# A nanobody on the helical surface of a KOW domain-containing protein

The nanobody covers a helical patch of its target, a KOW domain-containing protein, where nonpolar side chains lie among charged and polar ones. All structures and binding effects here are model predictions, and experiments might show something different.

Target sequence: MTDKWWLNLRSGDKVYIVGDRRKNSGVATVLQNGKKYIHVVHEARALRVNKSSGRLEDYPKTLIYKSEKHHMVAVDARCQFAGMLQQLSDLHRDDSFIPTEEQLQALNLYLESLR

Starting nanobody: QVQLQESGGGLVQAGGSLRLSCAASGSKLSLYTSGWYRQAPGKEREFVAGINILGSTLYADSVKGRFTISRDNAKNTVYLQMNSLKPEDTAVYYCAVSKFFLLRLLAGDPSFWKYWGQGTQVTVSS

Predicted structure:
């Protein structure tokens, strides 16, 4: 919730919606940017984007993206992060791994940067 | 600004082996996904192999089981070991690096690769 780029969308603008079992991935067109919701059309269906979250109201796990490329870049970053988490988990499971004070401090600094 | 220089190409008979090297300067390869592409005369450049920042690999189907990509961070060099070479492997081989992680994304679109080497010729005679 650090960048609410969707608040500046105007009628005719395009956004990208990731599909699931109920809807296909694709481009949606902004109809209007209202007070609480941004109204879009996707595959001839009217959908509402909650302005506080950037998520579809009726599909709350679905974020909107600026484009397919924007979504792919986000997936790329999330996958890399997931891999890093797995490596840390593997280190934790290794009883012979004893992190140094410096290693713990570096990790703490990284975690602080996320707040 | 990463500079990449390939070496190790040459002429080899079918069934032979070659090892390509790609030495990097200007930055550490450990910060990038590295890959190899190749281009035969009259054909488009095609993905051969990639290795991401965390060490996972992806190979084109045409080379899987015969080629191995590896990286030596201490030497700042990425390698392509090519075994069981075929005349169809004849091409100019290019190394490249990208800040992106997902190899399938990178393999599908060469524009995601930011820095490229100048290429080394591999010729496989029958």
């Amino acid at each position: 919730m650090t960048d609410k780029w969707w608040l500046n969308l105007r009628s005719g603008d395009k956004v990208y919606i990731v599909g699931d079992r109920r809807k296909n991935s694709g481009v949606a067109t902004v109809l209007q940017n209202g007070k609480k919701y941004i109204h879009v059309v996707h595959e001839a269906r009217a959908l509402r984007v909650n302005k506080s979250s950037g998520r579809l109201e009726d599909y709350p796990k679905t974020l909107i993206y600026k484009s397919e490329k924007h979504h792919m870049v986000a997936v790329d970053a999330r996958c890399q992060f997931a891999g890093m988490l797995q490596q840390l988990s593997d280190l934790h499971r290794d009883d012979s791994f004893i992190p140094t004070e410096e290693q713990l401090q570096a990790l703490n600094l990284y975690l602080e940067s996320l707040r | 600004q990463v500079q990449l220089q390939e070496s190790g190409g040459g002429l080899v008979q079918a069934g032979g082996s070659l090892r390509l090297s790609c030495a990097a300067s200007g930055s550490k390869l450990s910060l990038y996904t590295s890959g190899w592409y190749r281009q035969a005369p009259g054909k488009e450049r095609e993905f051969v192999a990639g290795i991401n920042i965390l060490g996972s690999t992806l190979y084109a189907d045409s080379v899987k089981g015969r080629f191995t990509i590896s990286r030596d961070n201490a030497k700042n060099t990425v390698y392509l070991q090519m075994n069981s070479l075929k005349p169809e492997d004849t091409a100019v081989y290019y190394c490249a690096v990208s800040k992106f992680f997902l190899l399938r994304l990178l393999a599908g679109d060469p524009s995601f690769w930011k820095y490229w080497g100048q290429g080394t010729q591999v010729t496989v005679s029958s």

Initially, the binder's CDR3 loop supplies most contacts, through Phe100, Phe101, Leu102, Leu105 and Phe112, while Leu54 in CDR2 rests on target Gly83. Every mutation is in the binder, and each design is compared with the best so far, the working design.

## CDR2 and the neighbouring stretch of CDR3

With asparagine in place of Ile53 and valine in place of Leu102, predicted binding is reduced. Ile53 only grazes target Gln80, but Leu102 lies against target Asp76 and Cys79, its backbone hydrogen-bonded to Asp76. The shorter valine may fit less well, although the variant has no reliable pose to show this.

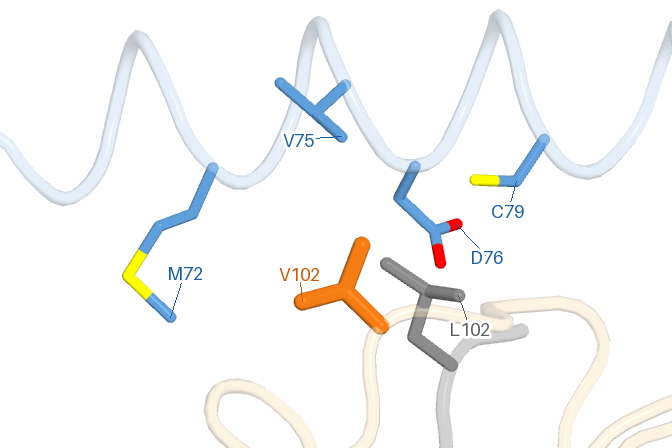
Valine in place of Leu102 near target Asp76 and Cys79, with the old side chain gray, the new one orange and target residues blue. Throughout, dashed lines are the polar contacts of just the one model drawn; the discussion ignores those that don't recur across predictions.

Asparagine in place of Leu54 and glycine in place of Phe101 give a design that ranks lower. Leu54 covers target Gly83, while Phe101 contacts target Cys79 and Gln80 and bonds through its backbone to Asp76. The variant's placement is uncertain; lost nonpolar surface and a floppier loop are plausible costs.

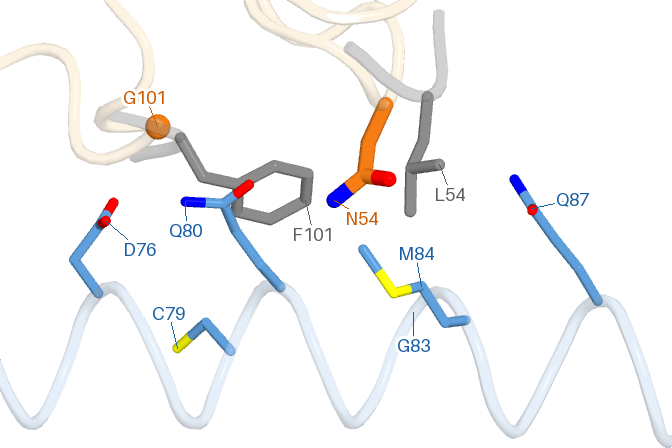
Glycine in place of Phe101 and asparagine in place of Leu54, near target Cys79, Gln80 and Gly83.

With tyrosine in place of Ile53 and isoleucine in place of Phe101, computed binding goes up. Tyrosine, longer and tipped with a hydroxyl, packs against target Gln80 and hydrogen-bonds to it. Ile101 preserves the phenylalanine's contacts. Elsewhere, the backbone of binder Lys99 bonds to Gln80, binder Asp109 forms a salt bridge with target Lys69, and binder Phe112 reaches target Val73. Both mutations enter the working design, sharing the credit.

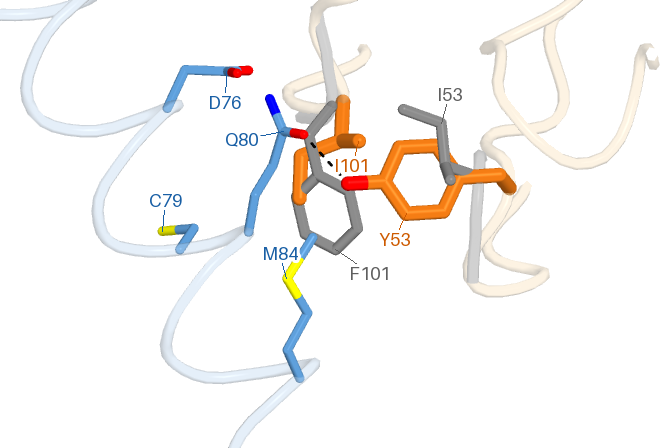
Isoleucine in place of Phe101 and tyrosine in place of Ile53, near target Asp76, Cys79 and Gln80.

## CDR3 along the helix

The next design has leucine in place of Phe100, arginine in place of Gly108 and tryptophan in place of Asp109, and it ranks higher. Leu100 keeps target Asp76 but releases Val73. Where glycine had no stable contact, Arg108 forms a salt bridge with target Glu68. Trp109 trades the bridge to target Lys69 for packing across Glu68, Lys69 and Met72; even charged residues have carbon stems that a ring can cover.

These gains appear to outweigh the packing lost by binder Tyr53 on target Gln80 and binder Ile101 on target Cys79. All three mutations are carried forward.

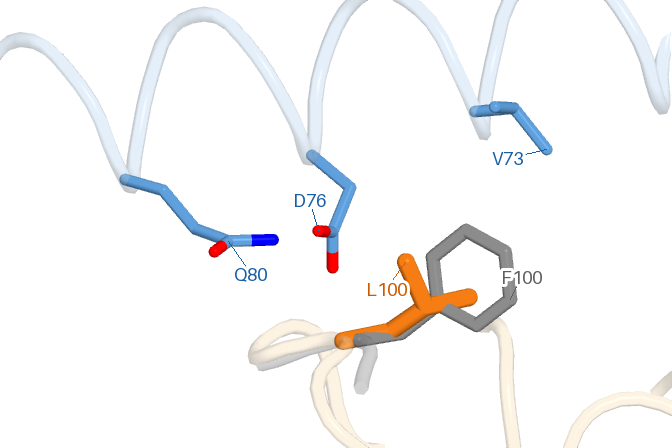
Leucine in place of Phe100, near target Val73, Asp76 and Gln80.

Aspartate in place of Tyr53, valine in place of Leu100 and tyrosine in place of Ile101 are predicted to impair binding severely. The original residues hold target Gln80 and Asp76, and no dependable pose emerges without them. Aspartate may be too short to substitute for Tyr53, but the three effects cannot be separated.

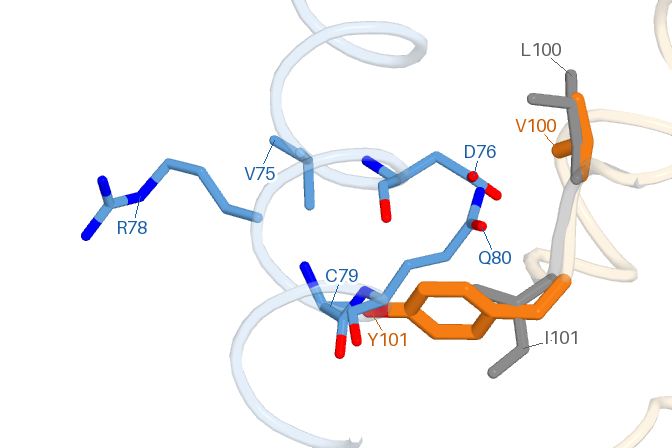
Tyrosine in place of Ile101 and valine in place of Leu100, overlaid on the earlier pose near target Asp76 and Gln80.

With histidine in place of both Tyr53 and Leu100, computed binding goes down sharply. His53 loses touch with target Gln80. His100 stays against target Asp76 and adds a hydrogen bond, and binder Leu105 also reaches Asp76. A new hydrogen bond need not pay off, perhaps because polar groups must shed water to make it.

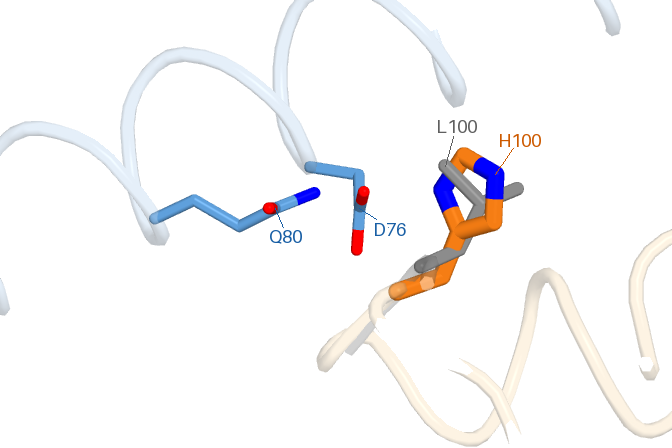
Histidine in place of Leu100, near target Asp76 and Gln80.

A design with arginine in place of Leu100 and alanine in place of Leu105 scores below the working design. Arg100 lies along target Val73 as well as Asp76, yet forms no salt bridge. Ala105 retains target Met72 but loses Val73. An unpaired charge or thinner packing may outweigh a new hydrogen bond from binder Ser111 to target Lys69.

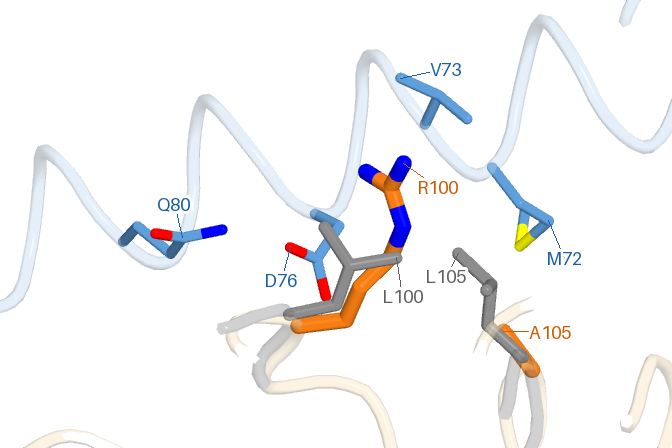
Arginine in place of Leu100 and alanine in place of Leu105, near target Met72, Val73 and Asp76.

## Around target Lys69 and Val73

With aspartate in place of Ser111, predicted binding is improved. The working design's serine has no lasting contact, whereas aspartate forms a salt bridge with target Lys69, restoring the charge partner that lysine lost earlier. Binder Tyr53 and Ile101 regain their packing on target Gln80 and Cys79, while binder Leu105 leaves target Val73. This lone mutation earns the credit, probably through charge pairing, and is kept.

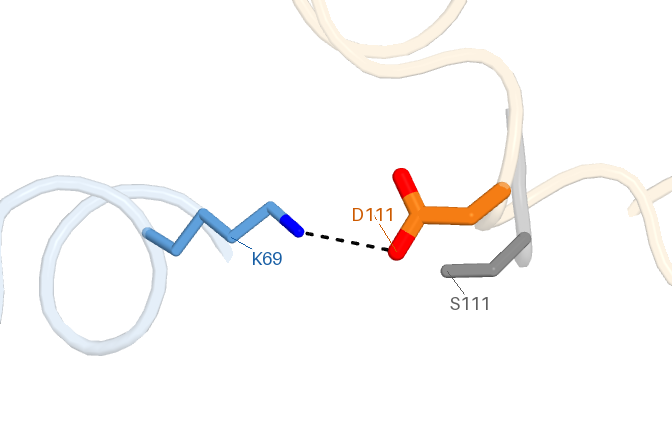
Aspartate in place of Ser111, beside target Lys69.

Valine in place of Ser34, tryptophan in place of Lys99 and leucine in place of Phe112 are predicted to improve binding. Trp99 keeps the backbone bond to target Gln80 and spreads over nonpolar Val73 and Ala77. Leu112 touches target Lys69 and Val73 as phenylalanine did, and position 34, in CDR1, makes no stable contact either way.

Binder Leu100 and Leu105 also close on Val73, though binder Ile101 leaves target Cys79. Burying Val73 is a plausible explanation, but no mutation is isolated. All three join the working design.

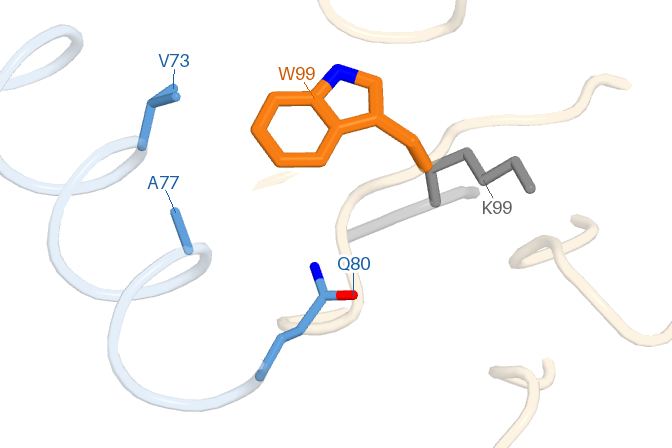
Tryptophan in place of Lys99, near target Val73, Ala77 and Gln80.

## Around target Asp76

With tyrosine in place of Leu102, valine in place of Leu105 and arginine in place of Asp111, the design ranks far lower. Beforehand, Leu102 sits on target Asp76, Leu105 spans target Met72, Val73 and Asp76, and Asp111 pairs with target Lys69. The variant cannot be placed reliably, but arginine would be expected to repel that lysine.

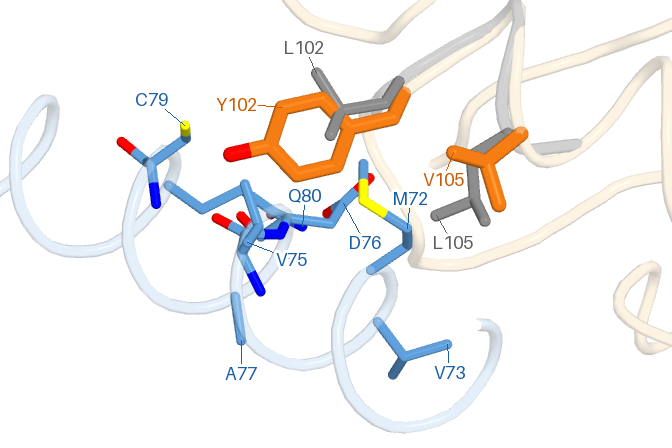
Tyrosine in place of Leu102 and valine in place of Leu105, overlaid on the earlier pose near target Met72, Val73 and Asp76.

Tyrosine in place of Leu102, alone, leaves predicted binding essentially unchanged, so leucine stays. The ring preserves the packing and backbone bond at target Asp76 and adds Val75 and Cys79, with no clear benefit. The preceding drop therefore probably involves the mutations at 105 or 111.

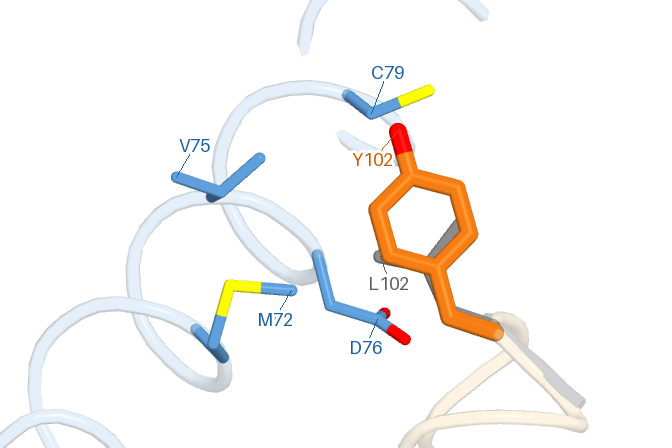
Tyrosine in place of Leu102, near target Val75, Asp76 and Cys79.

Serine in place of Leu100, alanine in place of Ile101 and phenylalanine in place of Leu102 greatly reduce predicted binding. Ser100 swaps packing on target Val73 and Asp76 for a hydrogen bond to Asp76. Ala101 merely brushes that aspartate, Phe102 still rests on it, and both lose their backbone bonds. Binder Tyr53 also releases target Gln80, and binder Trp99 leaves Val73, suggesting that the original side chains help seat the loops.

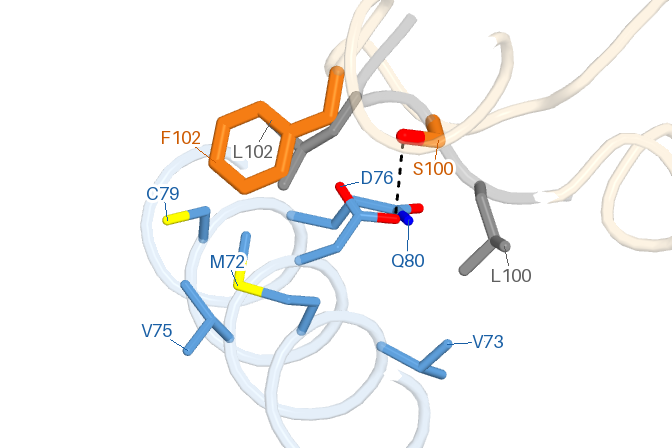
Phenylalanine in place of Leu102 and serine in place of Leu100, near target Val73, Asp76 and Gln80.

## Binder position 101 and the flanks of the site

With isoleucine in place of Tyr53, tryptophan in place of Ile101 and proline in place of Leu112, computed binding goes down steeply. The replaced residues contact the target from Lys69 to Gln80. Without a trustworthy pose, explanations are tentative: isoleucine lacks tyrosine's hydroxyl, tryptophan may crowd the helix, and proline may distort CDR3.

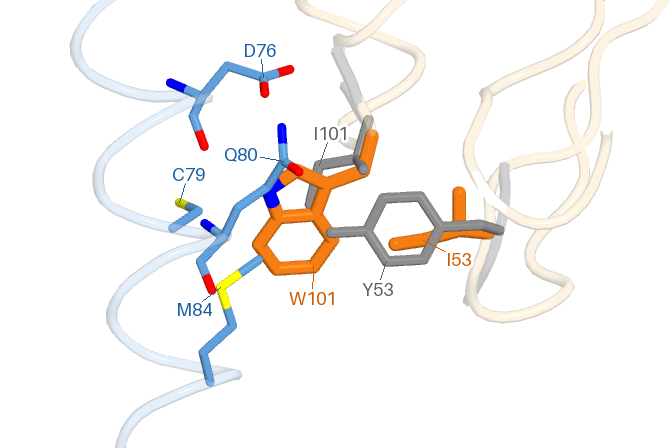
Tryptophan in place of Ile101 and isoleucine in place of Tyr53, overlaid on the earlier pose near target Asp76 and Gln80.

A design with proline in place of Ile101, phenylalanine in place of Leu105 and isoleucine in place of Leu112 scores far below the working design. Its pose is unresolved. Proline has no backbone NH to donate, so it probably loses Ile101's bond to target Asp76, while the other mutations may disturb packing around target Val73.

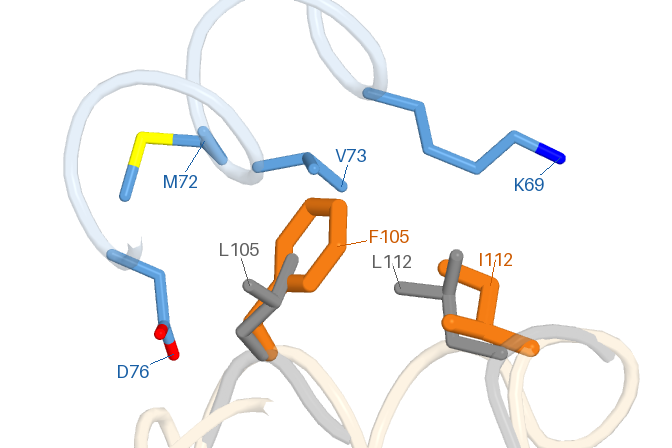
Phenylalanine in place of Leu105 and isoleucine in place of Leu112, overlaid on the earlier pose near target Lys69, Met72 and Val73.

With serine in place of Tyr53, isoleucine in place of Leu100 and glutamine in place of Ile101, predicted binding is reduced. Ser53 no longer holds target Gln80, and Ile100 keeps target Asp76 but loses Val73. Gln101 reproduces isoleucine's contacts, so the losses at 53 and 100 are the more visible suspects.

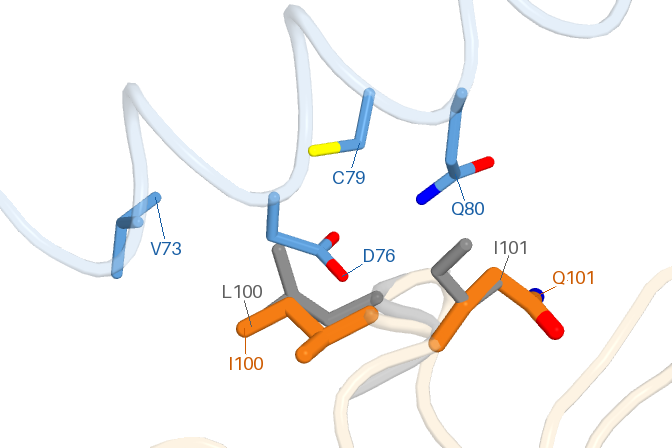
Isoleucine in place of Leu100 and glutamine in place of Ile101, near target Val73, Asp76 and Gln80.

## The whole interface

The best design carries Val34, Tyr53, Trp99, Leu100, Ile101, Arg108, Trp109, Asp111 and Leu112. It ranks far higher than the starting nanobody, and its interface is predicted with confidence.

Final sequence: QVQLQESGGGLVQAGGSLRLSCAASGSKLSLYTVGWYRQAPGKEREFVAGINYLGSTLYADSVKGRFTISRDNAKNTVYLQMNSLKPEDTAVYYCAVSWLILLRLLARWPDLWKYWGQGTQVTVSS

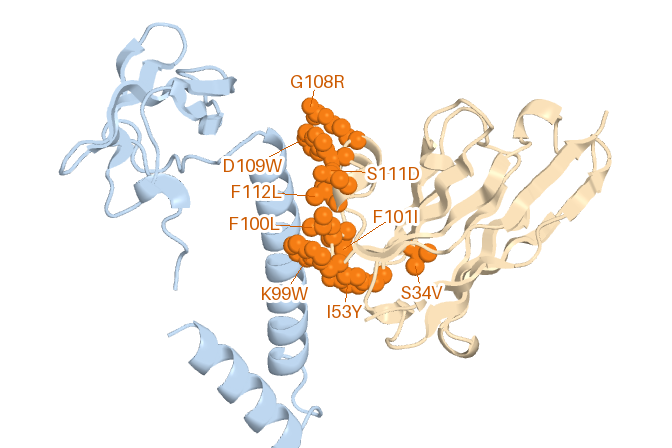
The final complex, with the target pale blue, the binder pale orange and side chains that differ from the start as orange spheres.

The predictions favor a nonpolar cover over target Met72, Val73 and Ala77, built from binder tryptophans at 99 and 109 and leucines at 100, 105 and 112. Binder positions 101 and 102 should offer their backbones to target Asp76, with isoleucine at 101 and leucine or tyrosine at 102. At the edges, they favor matched partners: binder Tyr53 for target Gln80, Arg108 for target Glu68 and Asp111 for target Lys69. Only Asp111's benefit is shown in isolation.

The predictions discourage replacing Tyr53, putting polar residues at 100, resizing Leu105, placing tiny residues, proline, tyrosine or tryptophan at 101, and reversing the charge at 111, though each warning rests on combined mutations.